Side-chain replacements in a nanobody designed against a phosphopantetheine-binding protein

Target, a phosphopantetheine-binding protein from Acetobacter senegalensis: REIVEARTPAEAALLAVWREVLGHDTIGVTDNFFEVGGDSLSALRVLALSRQLHISVQIESVLKGIPIGDAIQEQCQADSTGLVNSVAEFTSIFTDMDASKDSK

Starting nanobody, numbered sequentially rather than by an antibody scheme: QVQLQESGGGLVQPGGSLRLSCIASGRTSGLNDFGWFRQVPGKERTFVSGINWRVGIPYYVNSVKGRFTISRDRAKNTVYLQMNSLKPEDTAVYYCAAGPNPFNLNYWGQGTQVTVSS

The predicted pose of the binder on its target:
């Protein structure tokens, strides 16, 4: 199959996450996650690592086999409206909600 | 309040090597990604390579993969781009950029010229 290369920082960063999680680099931005060795567990690992790296990615996109290029394009459109940044902020708030640093 | 300062550019022959440095200073605590872009006069600035600061996962465009290596030194707040096997096509002004994530590399250095000439 044809390997389509990353052209943007976001595509390159997410591609690097997939390669890190899946353990090989025969992956392009038009590939379906499951066709390149992904499964439900590795999709969760992609989500977890992406959050650690501040890469907002919808878990539904990965689970639906949506390629990186399409997922990034959707993210960029949402960022221009501000919604996806709000979702990432909500995720951060959710993580901090009961783990207040003032609990001590 | 973030300041990025590049250095290491210059003139080299094809096949030669250069190492670019980018030193970050100021309020750097919100910076999670650093990267290098390049711009040929009259063209748009294009992405070259980036790295996540905490985890250190590098990412590249394919045209430089295997020839360029991005790295960081956390103690010195410095990002490096080691450029090997340089080609005339690599001639450009190279800019360091930084931001909270790969979608938002909002801080920029002044640029350093790299010229690869036979």
């Amino acid at each position: 199959r044809e390997i389509v290369e990353a052209r943007t920082p976001a595509e390159a960063a997410l591609l690097a996450v997939w390669r890190e999680v899946l353990g090989h680099d025969t992956i392009g931005v038009t590939d379906n996650f499951f066709e390149v060795g992904g499964d439900s567990l590795s999709a969760l690992r992609v989500l977890a690592l992406s959050r650690q790296l501040h890469i907002s990615v919808q878990i539904e996109s990965v689970l639906k086999g949506i390629p990186i290029g399409d997922a990034i394009q959707e993210q960029c459109q949402a960022d221009s409206t501000g919604l996806v940044n709000s979702v990432a902020e909500f995720t951060s708030i959710f993580t901090d909600m009961d783990a207040s640093k003032d609990s001590k | 309040q973030v300041q990025l300062q590049e250095s290491g550019g210059g003139l080299v022959q094809p096949g030669g090597s250069l190492r670019l440095s980018c030193i970050a200073s100021g309020r750097t605590s919100g910076l999670n990604d650093f990267g290098w872009f390049r711009q040929v006069p009259g063209k748009e600035r294009t992405f070259v390579s980036g790295i996540n600061w905490r985890v250190g996962i590098p990412y590249y465009v394919n045209s430089v993969k295997g020839r360029f290596t991005i790295s960081r030194d956390r103690a010195k707040n410095t990002v490096y781009l080691q450029m090997n096997s340089l080609k005339p096509e690599d001639t450009a002004v190279y800019y360091c950029a930084a931001g909270p994530n790969p979608f938002n590399l909002n801080y920029w250095g002044q640029g350093t010229q790299v010229t690869v000439s036979s």

All structures and outcomes here come from computed predictions of the interface, not from measurements.

The first mutant is Y59->F + F103->I + L105->F. In the nanobody's CDR2, Y59 lies against target P9, A12 and A13; in CDR3, F103 meets target A10, I55, I72 and Q75, and L105 meets target P9. The mutant ranks worse than the starting design, which remains the baseline. It cannot be placed reliably on the target, and the loss cannot be assigned to any one replacement.

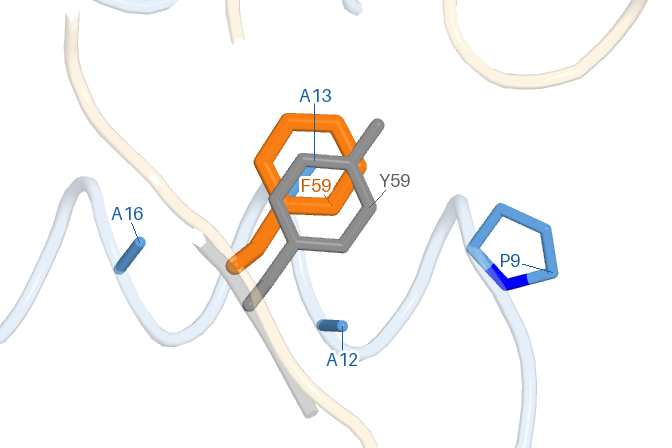
Y59->F near target P9, A12, A13 and A16, with the old side chain gray, the new one orange and target residues blue. The close-ups each come from a single predicted structure, whose polar contacts are dashed; only those that persist from model to model count as bonds in the text.

R54->K alters a CDR2 residue that only grazes target Q52. The predicted effect is neutral, and R54 stays. Lysine keeps the positive charge but makes no lasting target contact, suggesting that arginine's slight contact contributes little.

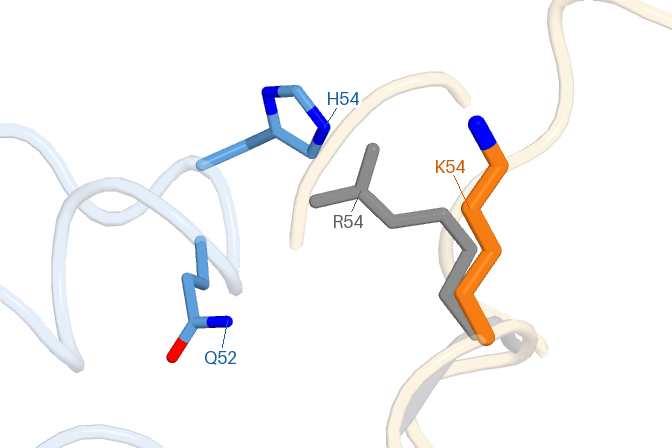
R54->K near target Q52 and H54.

P58->Q replaces a CDR2 proline in faint contact with target A16. The ranking is essentially unchanged, as is the baseline. Glutamine is just as peripheral, so neither side chain appears to do much at the interface.

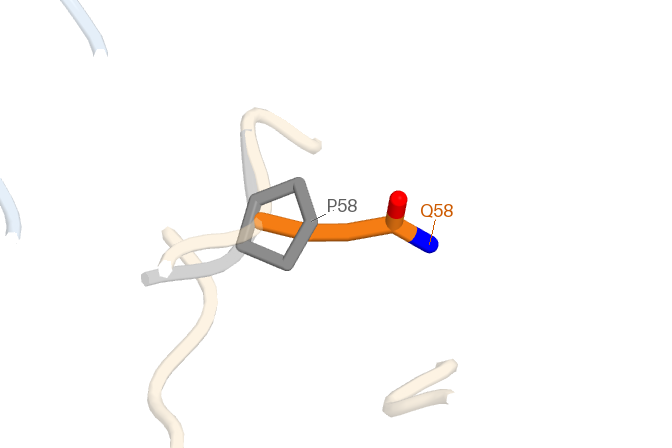
P58->Q, with no target residue close enough to be drawn.

D33->E lengthens an acidic CDR1 side chain that brushes target L53. This is expected to hurt and is not kept. No dependable binding mode emerges; the extra methylene may be hard to accommodate, but the slight original contact does not explain the loss.

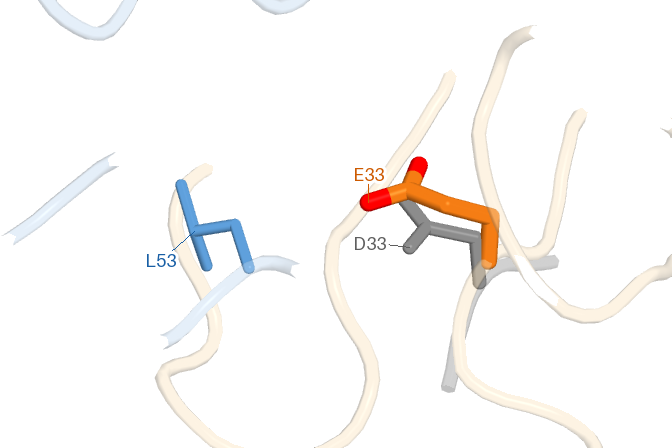
D33->E near target L53.

Y59->S + P100->I + F103->Y changes the tyrosine over target P9, A12 and A13, a CDR3 proline skimming target H54, and the phenylalanine against target A10, I55, I72 and Q75. The predicted effect is negative, and the baseline stands. The mutant's placement is uncertain. Removing one ring and adding a hydroxyl to another could both disturb largely nonpolar contacts, but their effects are not separated.

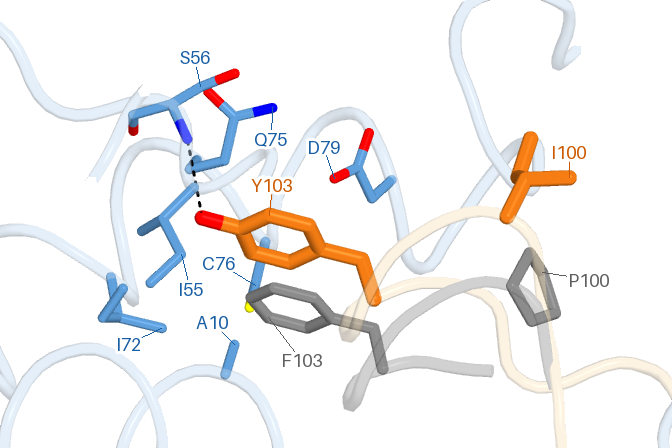
F103->Y and P100->I, with target A10, I55, S56, I72, Q75, C76 and D79.

L105->G removes the CDR3 side chain resting on target P9. It is predicted to destabilize the complex and is dropped. The nanobody no longer has a well-defined position, plausibly because glycine leaves the proline less covered and makes the loop more flexible.

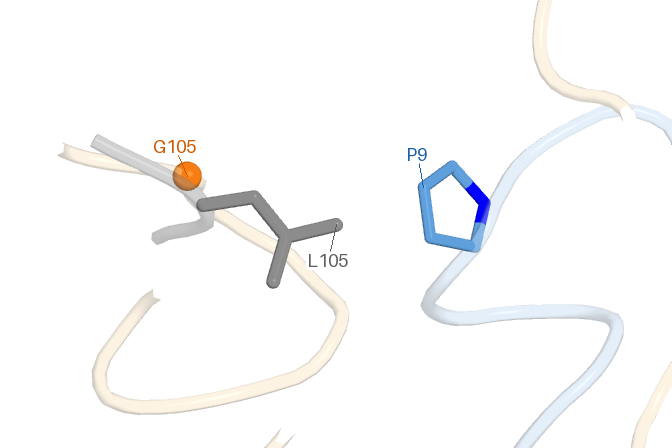
L105->G near target P9, with the mutant laid onto the earlier design's pose.

N52->F + R54->T + L105->F involves CDR2 residue N52, which contacts target L53, along with R54 at the edge of target Q52 and L105 on target P9. The mutant ranks better and becomes the baseline. F52 reaches target A13, L53 and I55, T54 lightly touches target L53, and F105 stays on target P9. Nanobody I57, N101 and P102 lose their packing against target L49, H54 and P9, respectively. Greater nonpolar coverage may outweigh those losses, although this mutant alone cannot apportion the credit.

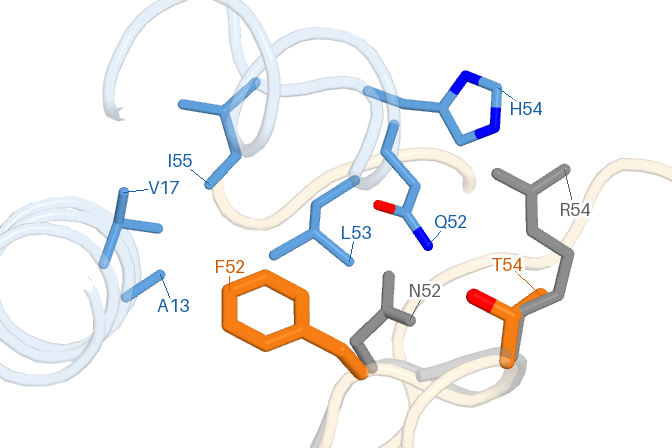
N52->F and R54->T, with target A13, V17, Q52, L53, H54 and I55.

F105->L restores the original residue at the contact with target P9. The reversion is expected to hurt, so F105 is retained. Leucine still meets the proline, and nanobody P102 regains its own contact with it. The comparison isolates a benefit from F105, probably because a flat aromatic face fits a proline ring better than a branched chain does.

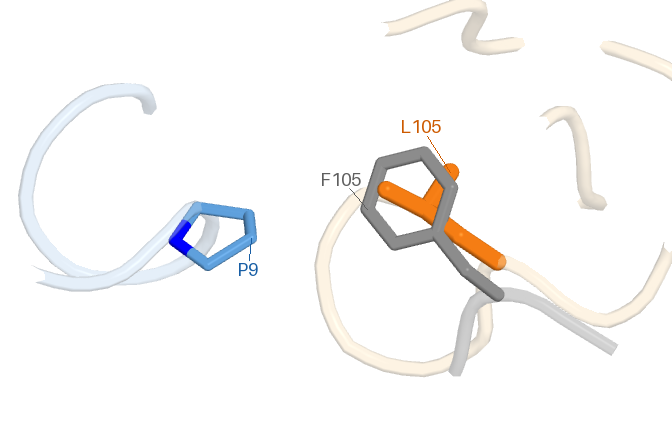
F105->L near target P9.

V55->Y enlarges a CDR2 residue lying against target L53. The mutant ranks about level with the baseline and is not adopted. Tyrosine adds target Q52, and nanobody F103 picks up target C76. This position apparently has room for bulk, but the added contacts bring no predicted gain.

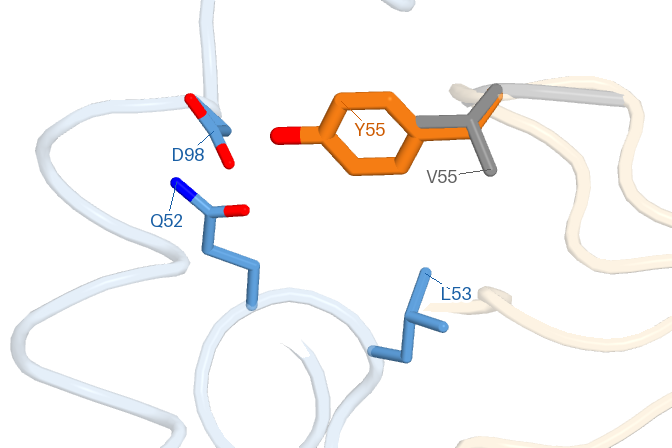
V55->Y near target Q52, L53 and D98, with the old binder laid onto the new pose.

P102->I replaces the CDR3 proline seated against target A13 and I55. The predicted effect is negative, and proline stays. Isoleucine keeps both contacts and adds target A10, so lost packing is not an evident cause. Proline's restriction of the backbone may be what holds the loop in a suitable shape.

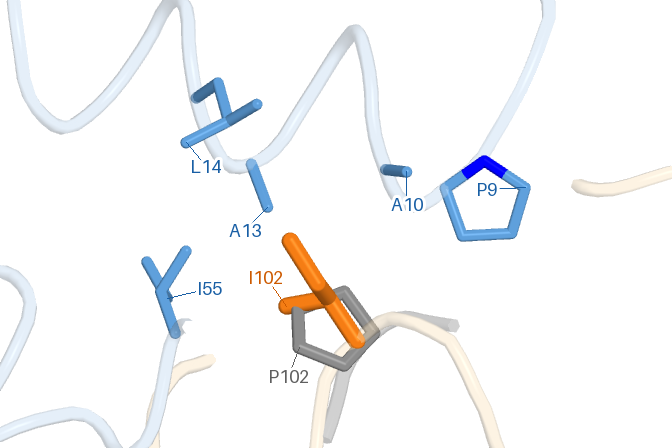
P102->I among target P9, A10, A13, L14 and I55.

T54->P changes a CDR2 residue that has only a glancing contact with target L53. It ranks worse and is set aside. Proline makes no persistent target contact. Since lysine here also made none and was tolerated in the starting design, a constraint on the CDR2 backbone is the likelier explanation.

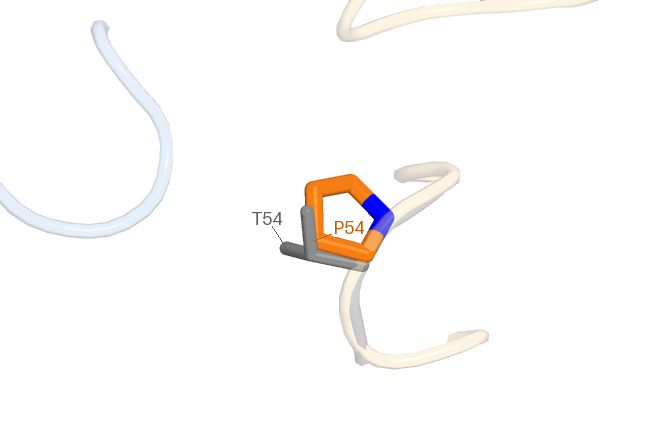
T54->P, with the old binder laid onto the new pose and no target residue close enough to be drawn.

F52->L + Y59->R + F105->I exchanges three aromatic residues: F52 against target A13, L53 and I55, Y59 against target P9, A12 and A13, and F105 against target P9. The combination is predicted to destabilize the complex severely, leaving the baseline unchanged. No credible arrangement of the two proteins is found. Losing three rings while bringing a charge to a nonpolar patch could account for this, with the share of each unknown.

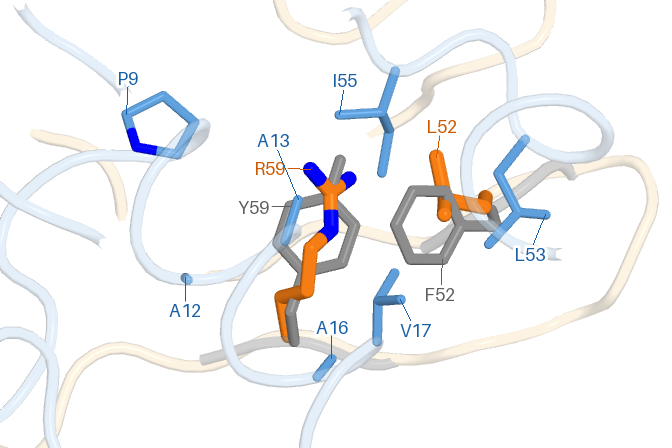
Y59->R and F52->L near target P9, A12, A13, A16, V17, L53 and I55, with the mutant laid onto the earlier design's pose.

F52->N + N101->S + F105->L reverts the rings over target A13, L53 and I55 and over target P9, and shortens a CDR3 residue that skims target H54. The mutant ranks worse and is discarded. N52 holds only target L53, while S101 and L105 keep their predecessors' partners. Nanobody I57, P102 and F103 gain contacts with target L49, P9 and I55, respectively, without compensating. F105->L was unfavorable alone, so the other two replacements need not be responsible.

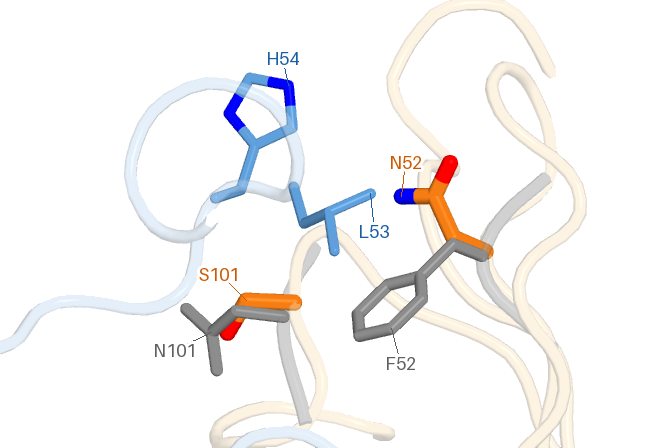
F52->N and N101->S near target L53 and H54, with the old binder laid onto the new pose.

F105->R puts a charged side chain in place of the ring on target P9. This is expected to hurt, and phenylalanine remains. Arginine hardly reaches the proline, and nanobody F47 and Y59 lose target T8 and P9, respectively, although N101 gains target H54 and F103 gains target I55. A flexible, charged residue seems a poor cover for this nonpolar spot.

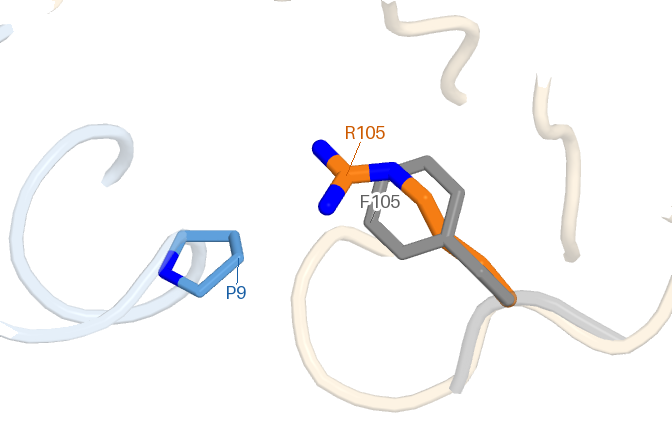
F105->R near target P9.

I57->F changes a CDR2 residue that, in the current baseline, leans on target E20. The replacement is predicted to stabilize the complex and is carried forward. Phenylalanine spans target A16, V17, E20, L49 and L53, while nanobody P102 trades target I55 for P9 and A10. The ring probably fills a mostly hydrophobic groove between two target helices that isoleucine could not cover.

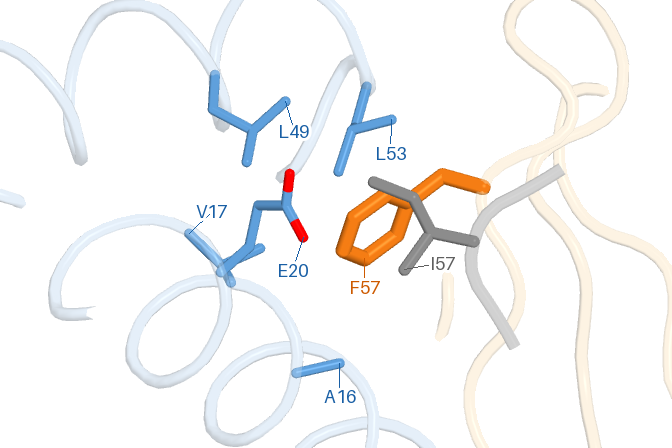
I57->F among target A16, V17, E20, L49 and L53.

Y59->L replaces only the tyrosine lying across target P9, A12 and A13. The predicted effect is strongly negative, so Y59 is kept. The nanobody can no longer be positioned with confidence. Hydrophobicity alone is evidently insufficient, and this stretch of small helical residues may need a broad, flat partner.

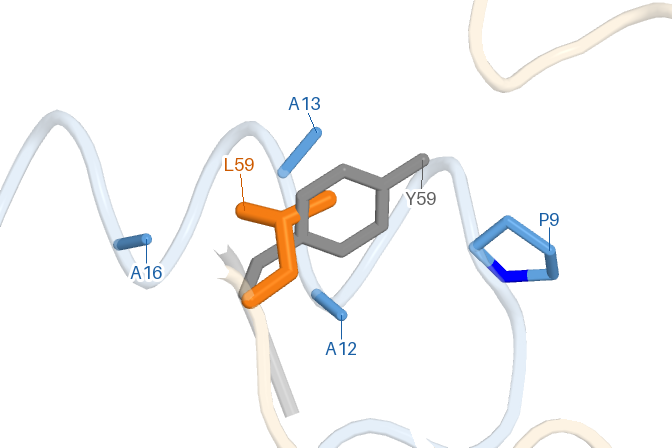
Y59->L near target P9, A12, A13 and A16.

F57->Y adds a hydroxyl to the ring contacting target A16, V17, E20, L49 and L53. The mutant ranks far worse, and F57 stays. Tyrosine hydrogen-bonds to target E20 and rests against it but loses the other four contacts. Nanobody F47 also loses target A12, and P102 trades target P9 for I55. The hydroxyl likely keeps the ring out of the groove, a cost that the hydrogen bond does not repay.

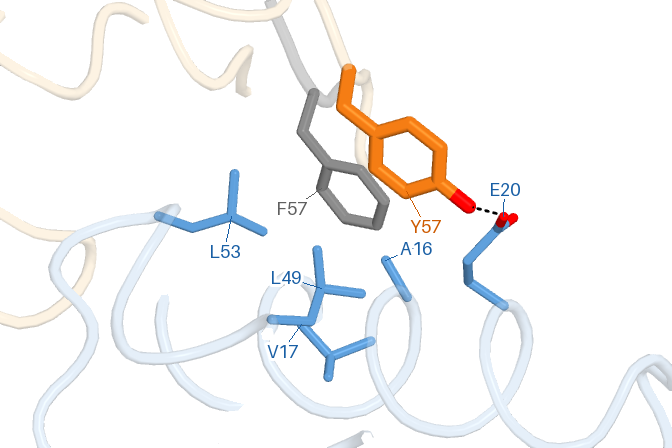
F57->Y among target A16, V17, E20, L49 and L53.

F52->H substitutes a smaller, polar ring for the one against target A13, L53 and I55. This is expected to help, and the mutant becomes the baseline. Histidine keeps target L53 and hydrogen-bonds to target H54. Nanobody N101 again lies against target H54, while P102 exchanges target P9 for I55 and forms a backbone-to-backbone hydrogen bond with target A10. Histidine probably suits this boundary between a nonpolar helix residue and a polar loop residue, and may let CDR3 settle more favorably.

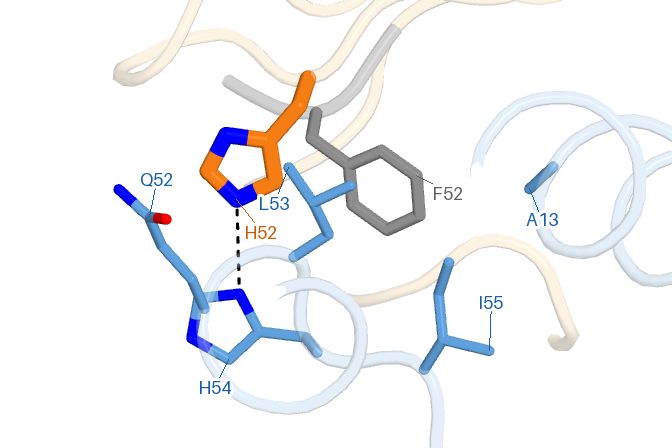
F52->H near target A13, Q52, L53, H54 and I55.

Y59->R + P100->F + F105->G alters the tyrosine on target P9, A12 and A13, the proline at the fringe of target H54, and the phenylalanine on target P9. The combination is predicted to be strongly destabilizing and is not retained. Its binding mode is unresolved. Removing two rings from around target P9 is a plausible cause, given the single replacements at those positions, though P100->F may contribute.

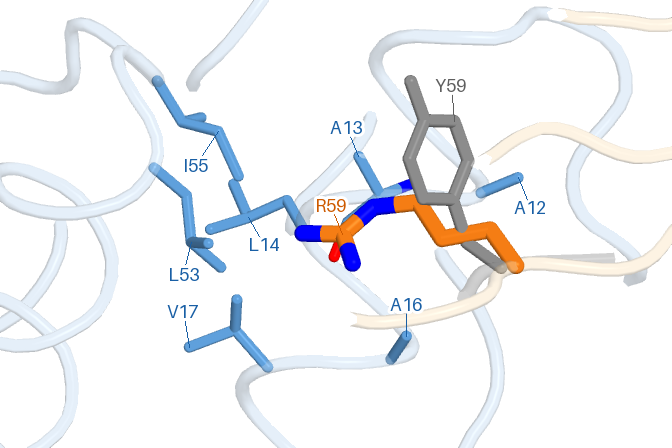
Y59->R near target A12, A13, L14, A16, V17, L53 and I55, with the mutant laid onto the earlier design's pose.

The best design overall carries N52->H + R54->T + I57->F + L105->F. It ranks far better than the starting nanobody, and its interface is predicted with confidence.

Final nanobody: QVQLQESGGGLVQPGGSLRLSCIASGRTSGLNDFGWFRQVPGKERTFVSGIHWTVGFPYYVNSVKGRFTISRDRAKNTVYLQMNSLKPEDTAVYYCAAGPNPFNFNYWGQGTQVTVSS

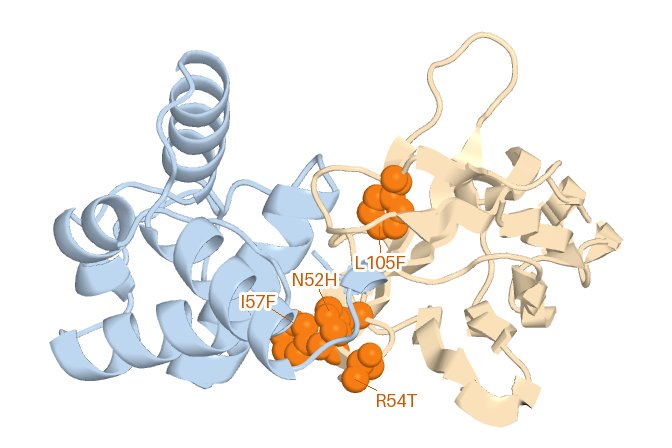
The whole final complex, with the target pale blue, the binder pale orange and side chains that differ from the start as orange spheres.

The predictions favor aromatic cover for the target helix running from P9 to E20. Nanobody Y59 lies over target P9, A12 and A13, and F105 joins framework F37 and F47 around target P9. Position 57 favors phenylalanine, which bridges target A16 and V17 to L49 and L53. At position 52, histidine is preferred, combining contact with target L53 and a hydrogen bond to target H54. In CDR3, proline is favored at 102, and F103 covers target A10, I55 and I72, although it was never replaced alone. Framework N62 and K65 add a hydrogen bond to target R19 and a salt bridge to target D25, respectively, both untested, with K65 also near the like charge of target R19.

Nanobody positions 55 and 58 tolerate the replacements tried, and 54 accepts lysine for arginine. The predictions argue against leucine at 59, tyrosine at 57, glycine, leucine or arginine at 105, isoleucine at 102, proline at 54 and glutamate at 33. Overall, they favor rings fitted to the target's nonpolar surface, with hydrogen bonds added only where the surrounding packing largely survives.